# Mutating a minibinder against PtsN

The starting design is a 66-residue minibinder that lays two helices against PtsN, a PTS IIA-like nitrogen-regulatory protein from Alphaproteobacteria.

Target sequence: MALADLLAPDAVIPALKANSKKQLLQELASKAAQITGLTEREIFEVILQRERLGSTGVGNGIAIPHGKLTTLPGIVGVFARLDQPIDFEALDDQPVDLVFLLLAPEGAGADHLKALSRIARVLRDQDTVAKLRASDQASAIYTFLTQDEASNAA

Starting design: MTPKEKVIKFLRDKLQVLKDFIEERDLGRPGDGKLLAFLVFDFLVLFRDFLIRLRREVRRARGEPQ

Binder helix 1 runs along the target helix bearing L113, R121 and R124. Helix 2 sets L35, F38 and L39 against a nonpolar patch that includes the target's V58, I64 and L116, with salt bridges nearby. All structures and outcomes here are computed predictions, untested by experiment. Each variant is compared with the baseline, the best design up to that point.

## F41Y

Binder F41, in helix 2, rests against target R50 and L53. As a result of F41Y, much of the predicted affinity is lost. The variant cannot be placed reliably on the target, so contacts offer no explanation, though the added hydroxyl may lack room or a partner.

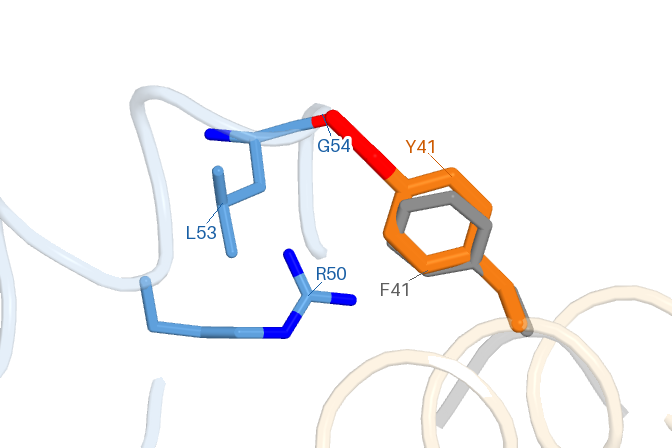
F41Y beside target R50, L53 and G54, with the old side chain gray, the new one orange and target residues blue. Throughout, dashed lines are the polar contacts of just the one model drawn; the text goes by what most predictions agree on, which may be fewer bonds.

## E24D

Binder E24, in helix 1, leans on target R121 and forms salt bridges with it and R124. The E24D variant may well bind as tightly as the baseline, by prediction, and E24 stays. The shorter aspartate gives up the packing but keeps both bridges, which seems to suffice.

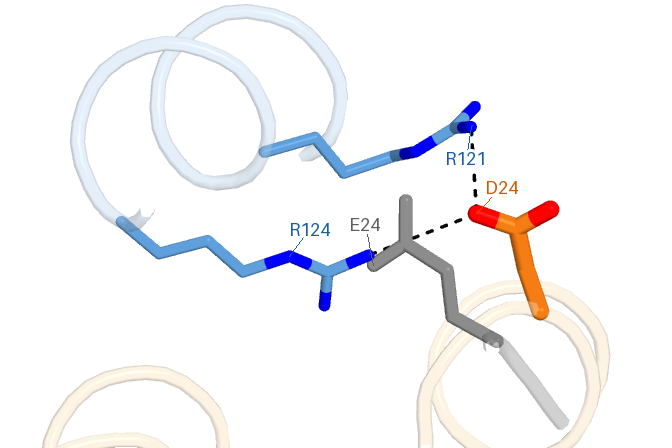
E24D with target R121 and R124.

## R25I

Binder R25 lies in the loop between the helices and has no lasting contact with the target. If the binder takes on R25I, its engagement is predicted to be greatly enhanced, and this becomes the baseline.

I25 packs against target R124. Binder R29 gains a hydrogen bond to that arginine's backbone and binder F21 reaches target A120, although the salt bridges from E24 to target R124 and from K34 to target D92 disappear. A nonpolar group probably suits this arginine-rich edge better than another positive charge.

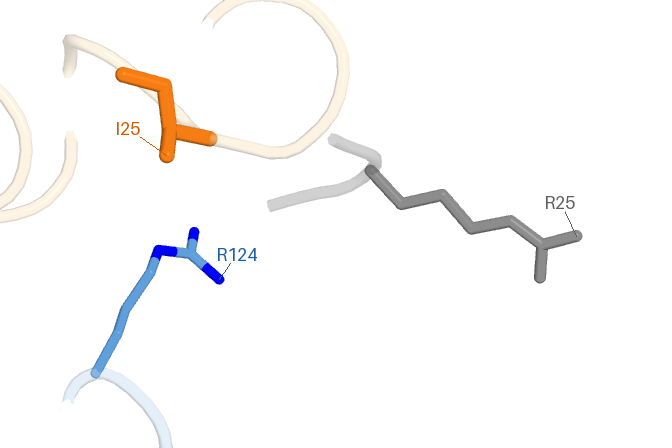
R25I near target R124, with the old binder laid onto the new pose.

## L46N

Binder L46, in helix 2, nestles among target K68, H112 and L113. Computed against the baseline, L46N is negative for binding. Asparagine hydrogen-bonds to K68 but loses the packing, and the salt bridges from binder D42 and D49 to target R50 and K68 also go. The polar contact apparently cannot replace the nonpolar fit.

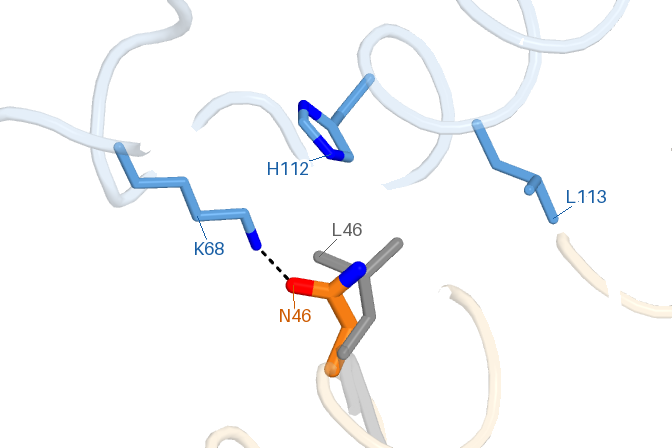
L46N among target K68, H112 and L113.

## D42L

Binder D42, midway along helix 2, pairs with target R50, hydrogen-bonds to H66 and lies against H66 and L116. The D42L variant's modelled affinity is far lower than the baseline's. No dependable bound arrangement emerges, plausibly because leucine, though similar in shape, can satisfy neither polar partner.

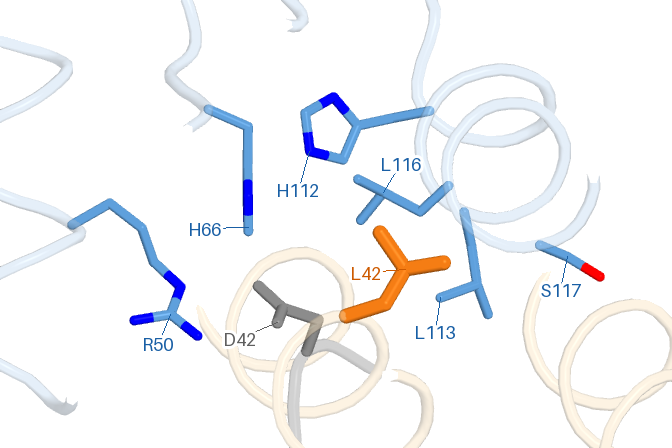
D42L laid onto the earlier design's pose, with target R50, H66, H112, L113, L116 and S117.

## G31Q

Binder G31, early in helix 2, only grazes target N60. The predicted affinity conferred by G31Q exceeds that of the baseline, and the mutation is carried forward.

Glutamine lies against the target loop at G59 and N60 and hydrogen-bonds to the G59 backbone. Binder K34 also regains its bridge to target D92, and L35 meets target A120. Reaching the loop may help secure this end of the helix.

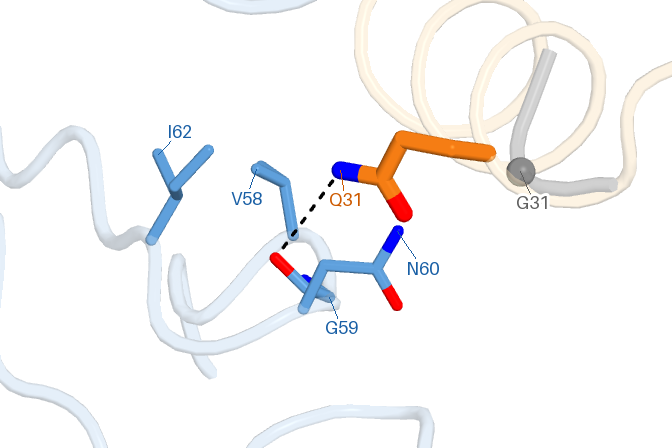
G31Q beside target V58, G59, N60 and I62.

## F43L

Binder F43, in helix 2, touches target L113. With F43L, predicted affinity is neither gained nor lost, so F43 remains. Leucine makes the same contact, suggesting that the ring is dispensable, although binder K34 stops packing against target D92.

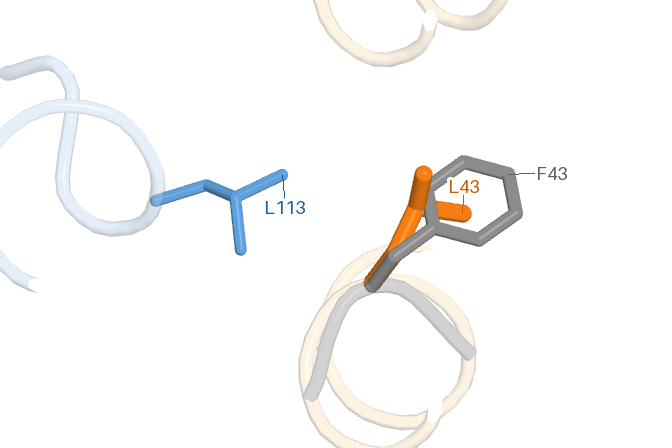
F43L next to target L113.

## R29S

Binder R29, in the loop, hydrogen-bonds to the backbone of target R124 despite their like charges. Taken alone, R29S is expected to make binding less tight. Serine holds no stable contact, and binder L35 and R53 lose their links to target A120 and E106. The backbone bond probably outweighs the repulsion.

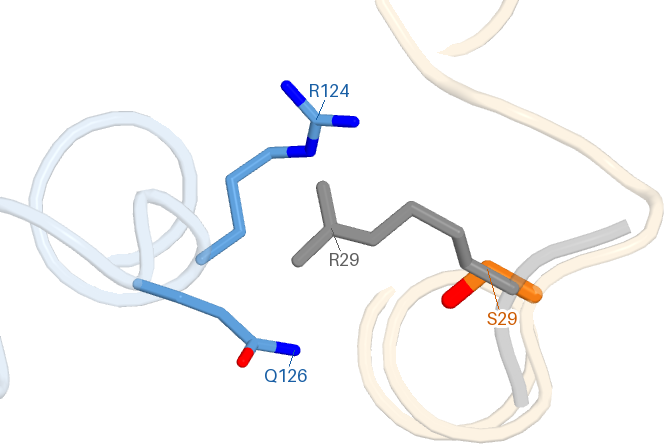
R29S near target R124 and Q126.

## L18I

Binder L18, in helix 1, sits against target L113. If the binder takes on L18I, its modelled engagement is preserved, and the baseline stands. Isoleucine touches the same residue, so either branching pattern seems to fit.

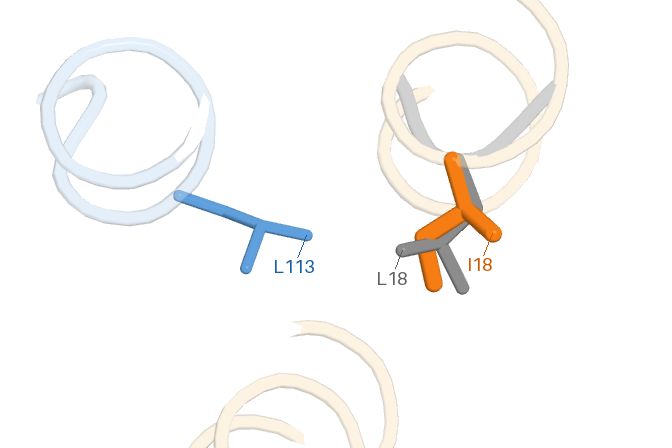
L18I next to target L113.

## L39T

Binder L39, in helix 2, presses on target L116 and S117. The computed outcome of L39T is strongly negative for binding. Threonine merely brushes target L113. Binder F21 picks up target S117, but I25 and K34 lose their packing on target R124 and D92. The smaller, more polar side chain probably leaves the center underfilled, and it is also a poorer helix former.

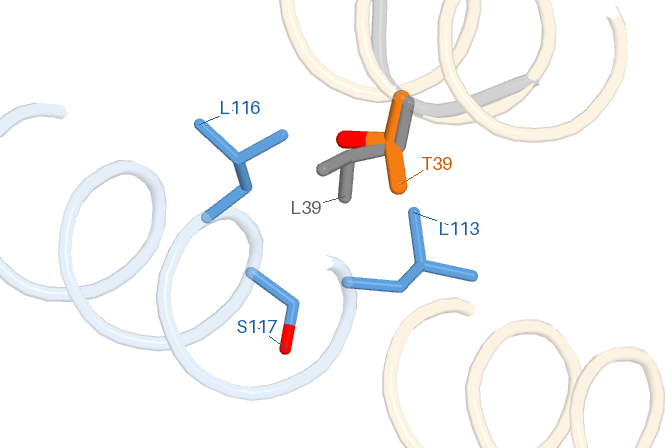
L39T with target L113, L116 and S117.

## K14H/K34R

Binder K14, in helix 1, contacts target L113, while K34, in helix 2, packs and pairs with target D92. The K14H/K34R variant's predicted affinity is higher than the baseline's, and both mutations are kept.

H14 touches target A110 as well as L113. R34 trades the salt bridge for a hydrogen bond to the backbone of target V58 and lies along L91 and D92. Either broader contact could help, but their contributions cannot be separated.

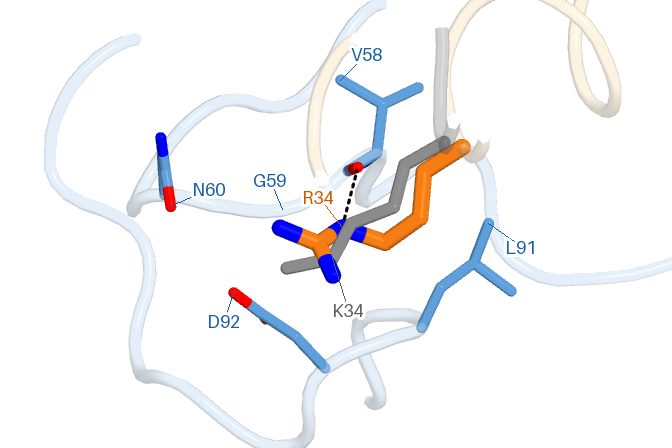
K34R with target V58, G59, N60, L91 and D92.

## R53L

Binder R53, late in helix 2, bridges to target E106 while sitting near the positive target K68. The computed affinity conferred by R53L about equals the baseline's, and arginine stays. Leucine rests against E106, and binder D32 loses its packing on target R124. Removing an attraction and a repulsion together may roughly cancel.

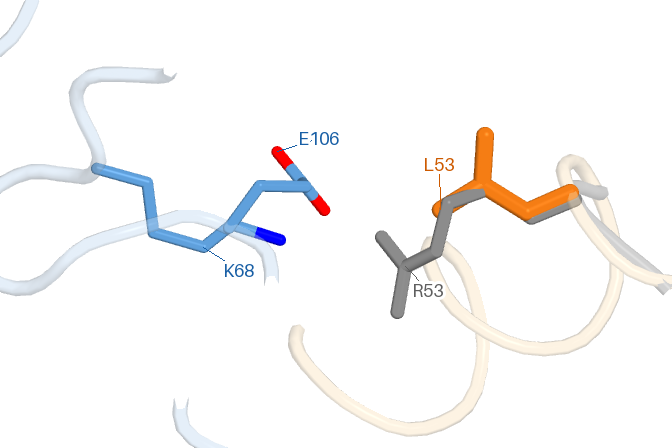
R53L near target K68 and E106.

## Q31G

Binder Q31 lies against target G59 and N60 and bonds to the G59 backbone. As a result of the reversion Q31G, predicted affinity hardly changes, and Q31 is retained.

Glycine loses those contacts and binder L35 leaves target A120, while R29 gains packing on target R124. Glutamine's earlier benefit thus seems to depend on context. Perhaps binder R34, which now holds the same target loop, makes it redundant.

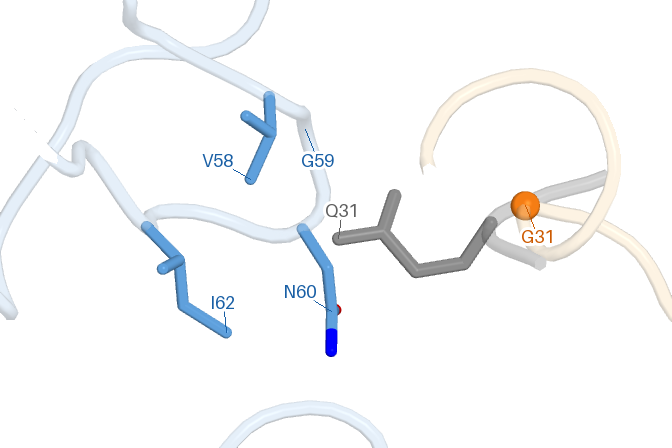
Q31G beside target V58, G59, N60 and I62.

## L39E

Binder L39 still covers target L116 and S117. The L39E variant is predicted to bind less tightly than the baseline. Glutamate keeps both contacts and adds a hydrogen bond to the S117 backbone, while binder F21 and R34 gain contacts with target S117 and N60. Burying a charge probably costs more than these return. Together with L39T, this suggests that the position needs both reach and nonpolar character.

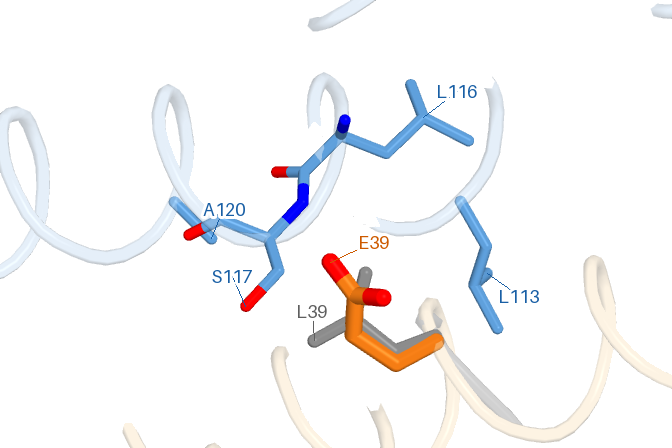
L39E with target L113, L116, S117 and A120.

## F21S

Binder F21, in helix 1, lies over target A120 and R121. If the binder takes on F21S, its engagement is expected to be impaired. Serine hydrogen-bonds to target S117 but lacks the ring's packing. Binder I25 loses its packing on target R124, and R29 and Q31 lose their bonds to the target backbone, so the ring may help seat the neighboring loop.

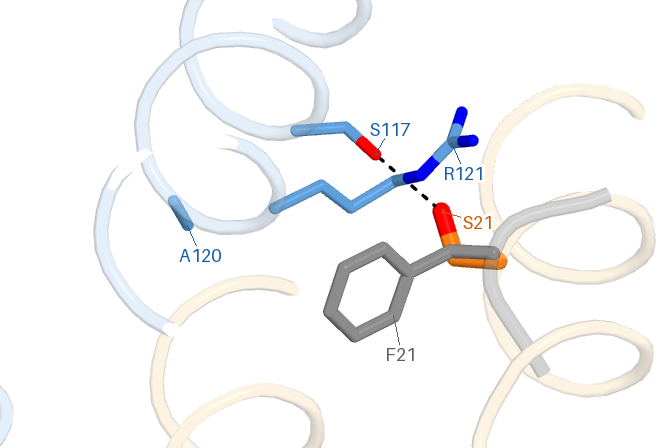
F21S with target S117, A120 and R121.

## F41L

Binder F41 packs against target R50 and L53. Computed against the baseline, F41L is flat for binding, and F41 stays. Leucine only skims both residues. Close packing here therefore seems optional, and tyrosine's failure more likely reflects its added length or polarity.

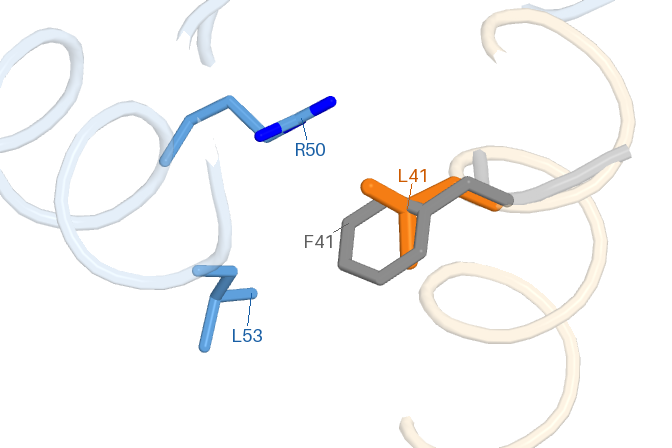
F41L beside target R50 and L53.

## D42E

Binder D42 engages target R50 and H66 through its carboxylate and also touches L116. The D42E variant's modelled affinity is seemingly the same as the baseline's, so D42 remains. Glutamate reproduces all these contacts. Set beside D42L, this suggests that the acidic group matters more than side-chain length.

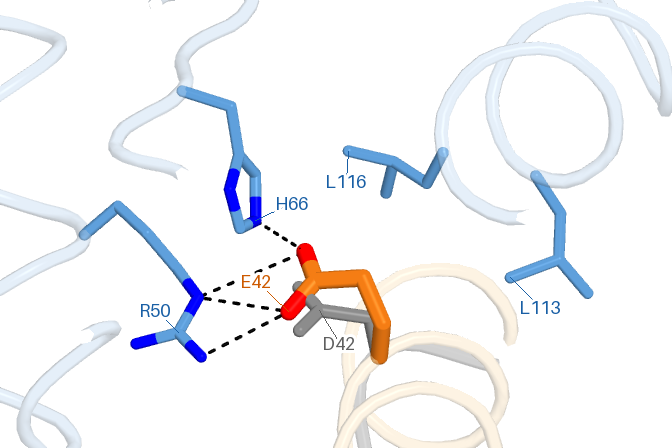
D42E with target R50, H66, L113 and L116.

## H14F/F21V

In binder helix 1, H14 touches target A110 and L113, and F21 covers target A120 and R121. The predicted affinity conferred by H14F/F21V trails the baseline's by a wide margin.

F14 retains only target L113, V21 scarcely reaches target S117 and R121, and binder R29 and Q31 lose their bonds to the target backbone. The resemblance to F21S hints at a role for position 21, but neither mutation is tested alone.

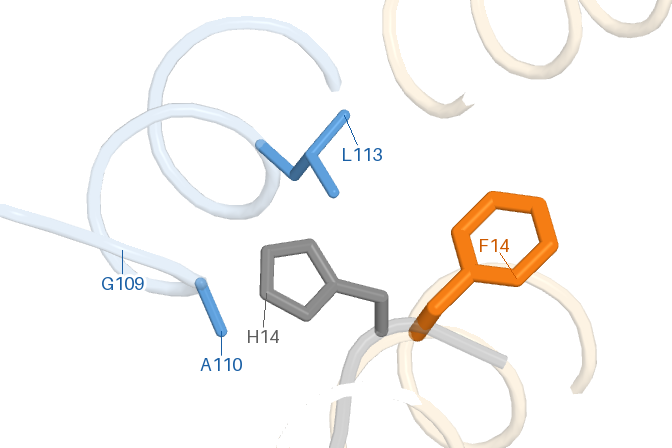
H14F near target G109, A110 and L113.

## The best design: K14H/R25I/G31Q/K34R

Final sequence: MTPKEKVIKFLRDHLQVLKDFIEEIDLGRPQDGRLLAFLVFDFLVLFRDFLIRLRREVRRARGEPQ

This design has a confidently modelled interface and is predicted to bind far better than the start.

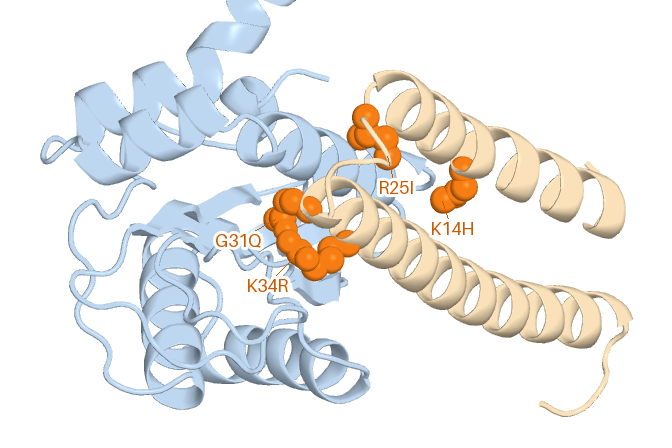
The final complex, with the target pale blue, the binder pale orange and side chains that differ from the start as orange spheres.

## What this target wants

The predictions favor a nonpolar core, with leucines at binder positions 39 and 46 and a large ring at 21, facing the target helix from H112 to R121. Binder L35 and F38 extend this core, though neither is varied. Beside it, they favor aspartate or glutamate at 42 to meet target R50 and H66.

At the rim, they favor nonpolar I25 and the long hydrogen-bond donor R29, both at target R124. Binder H14 and R34 help as a pair, while Q31 helps only before that pair is present. Binder positions 18, 24, 41, 43 and 53 each tolerate a substitution without gain.

The changes they disfavor are tyrosine at 41, loss of the acid at 42, small side chains at 21 or 29, and polar residues at 39 or 46, even when these add a hydrogen bond.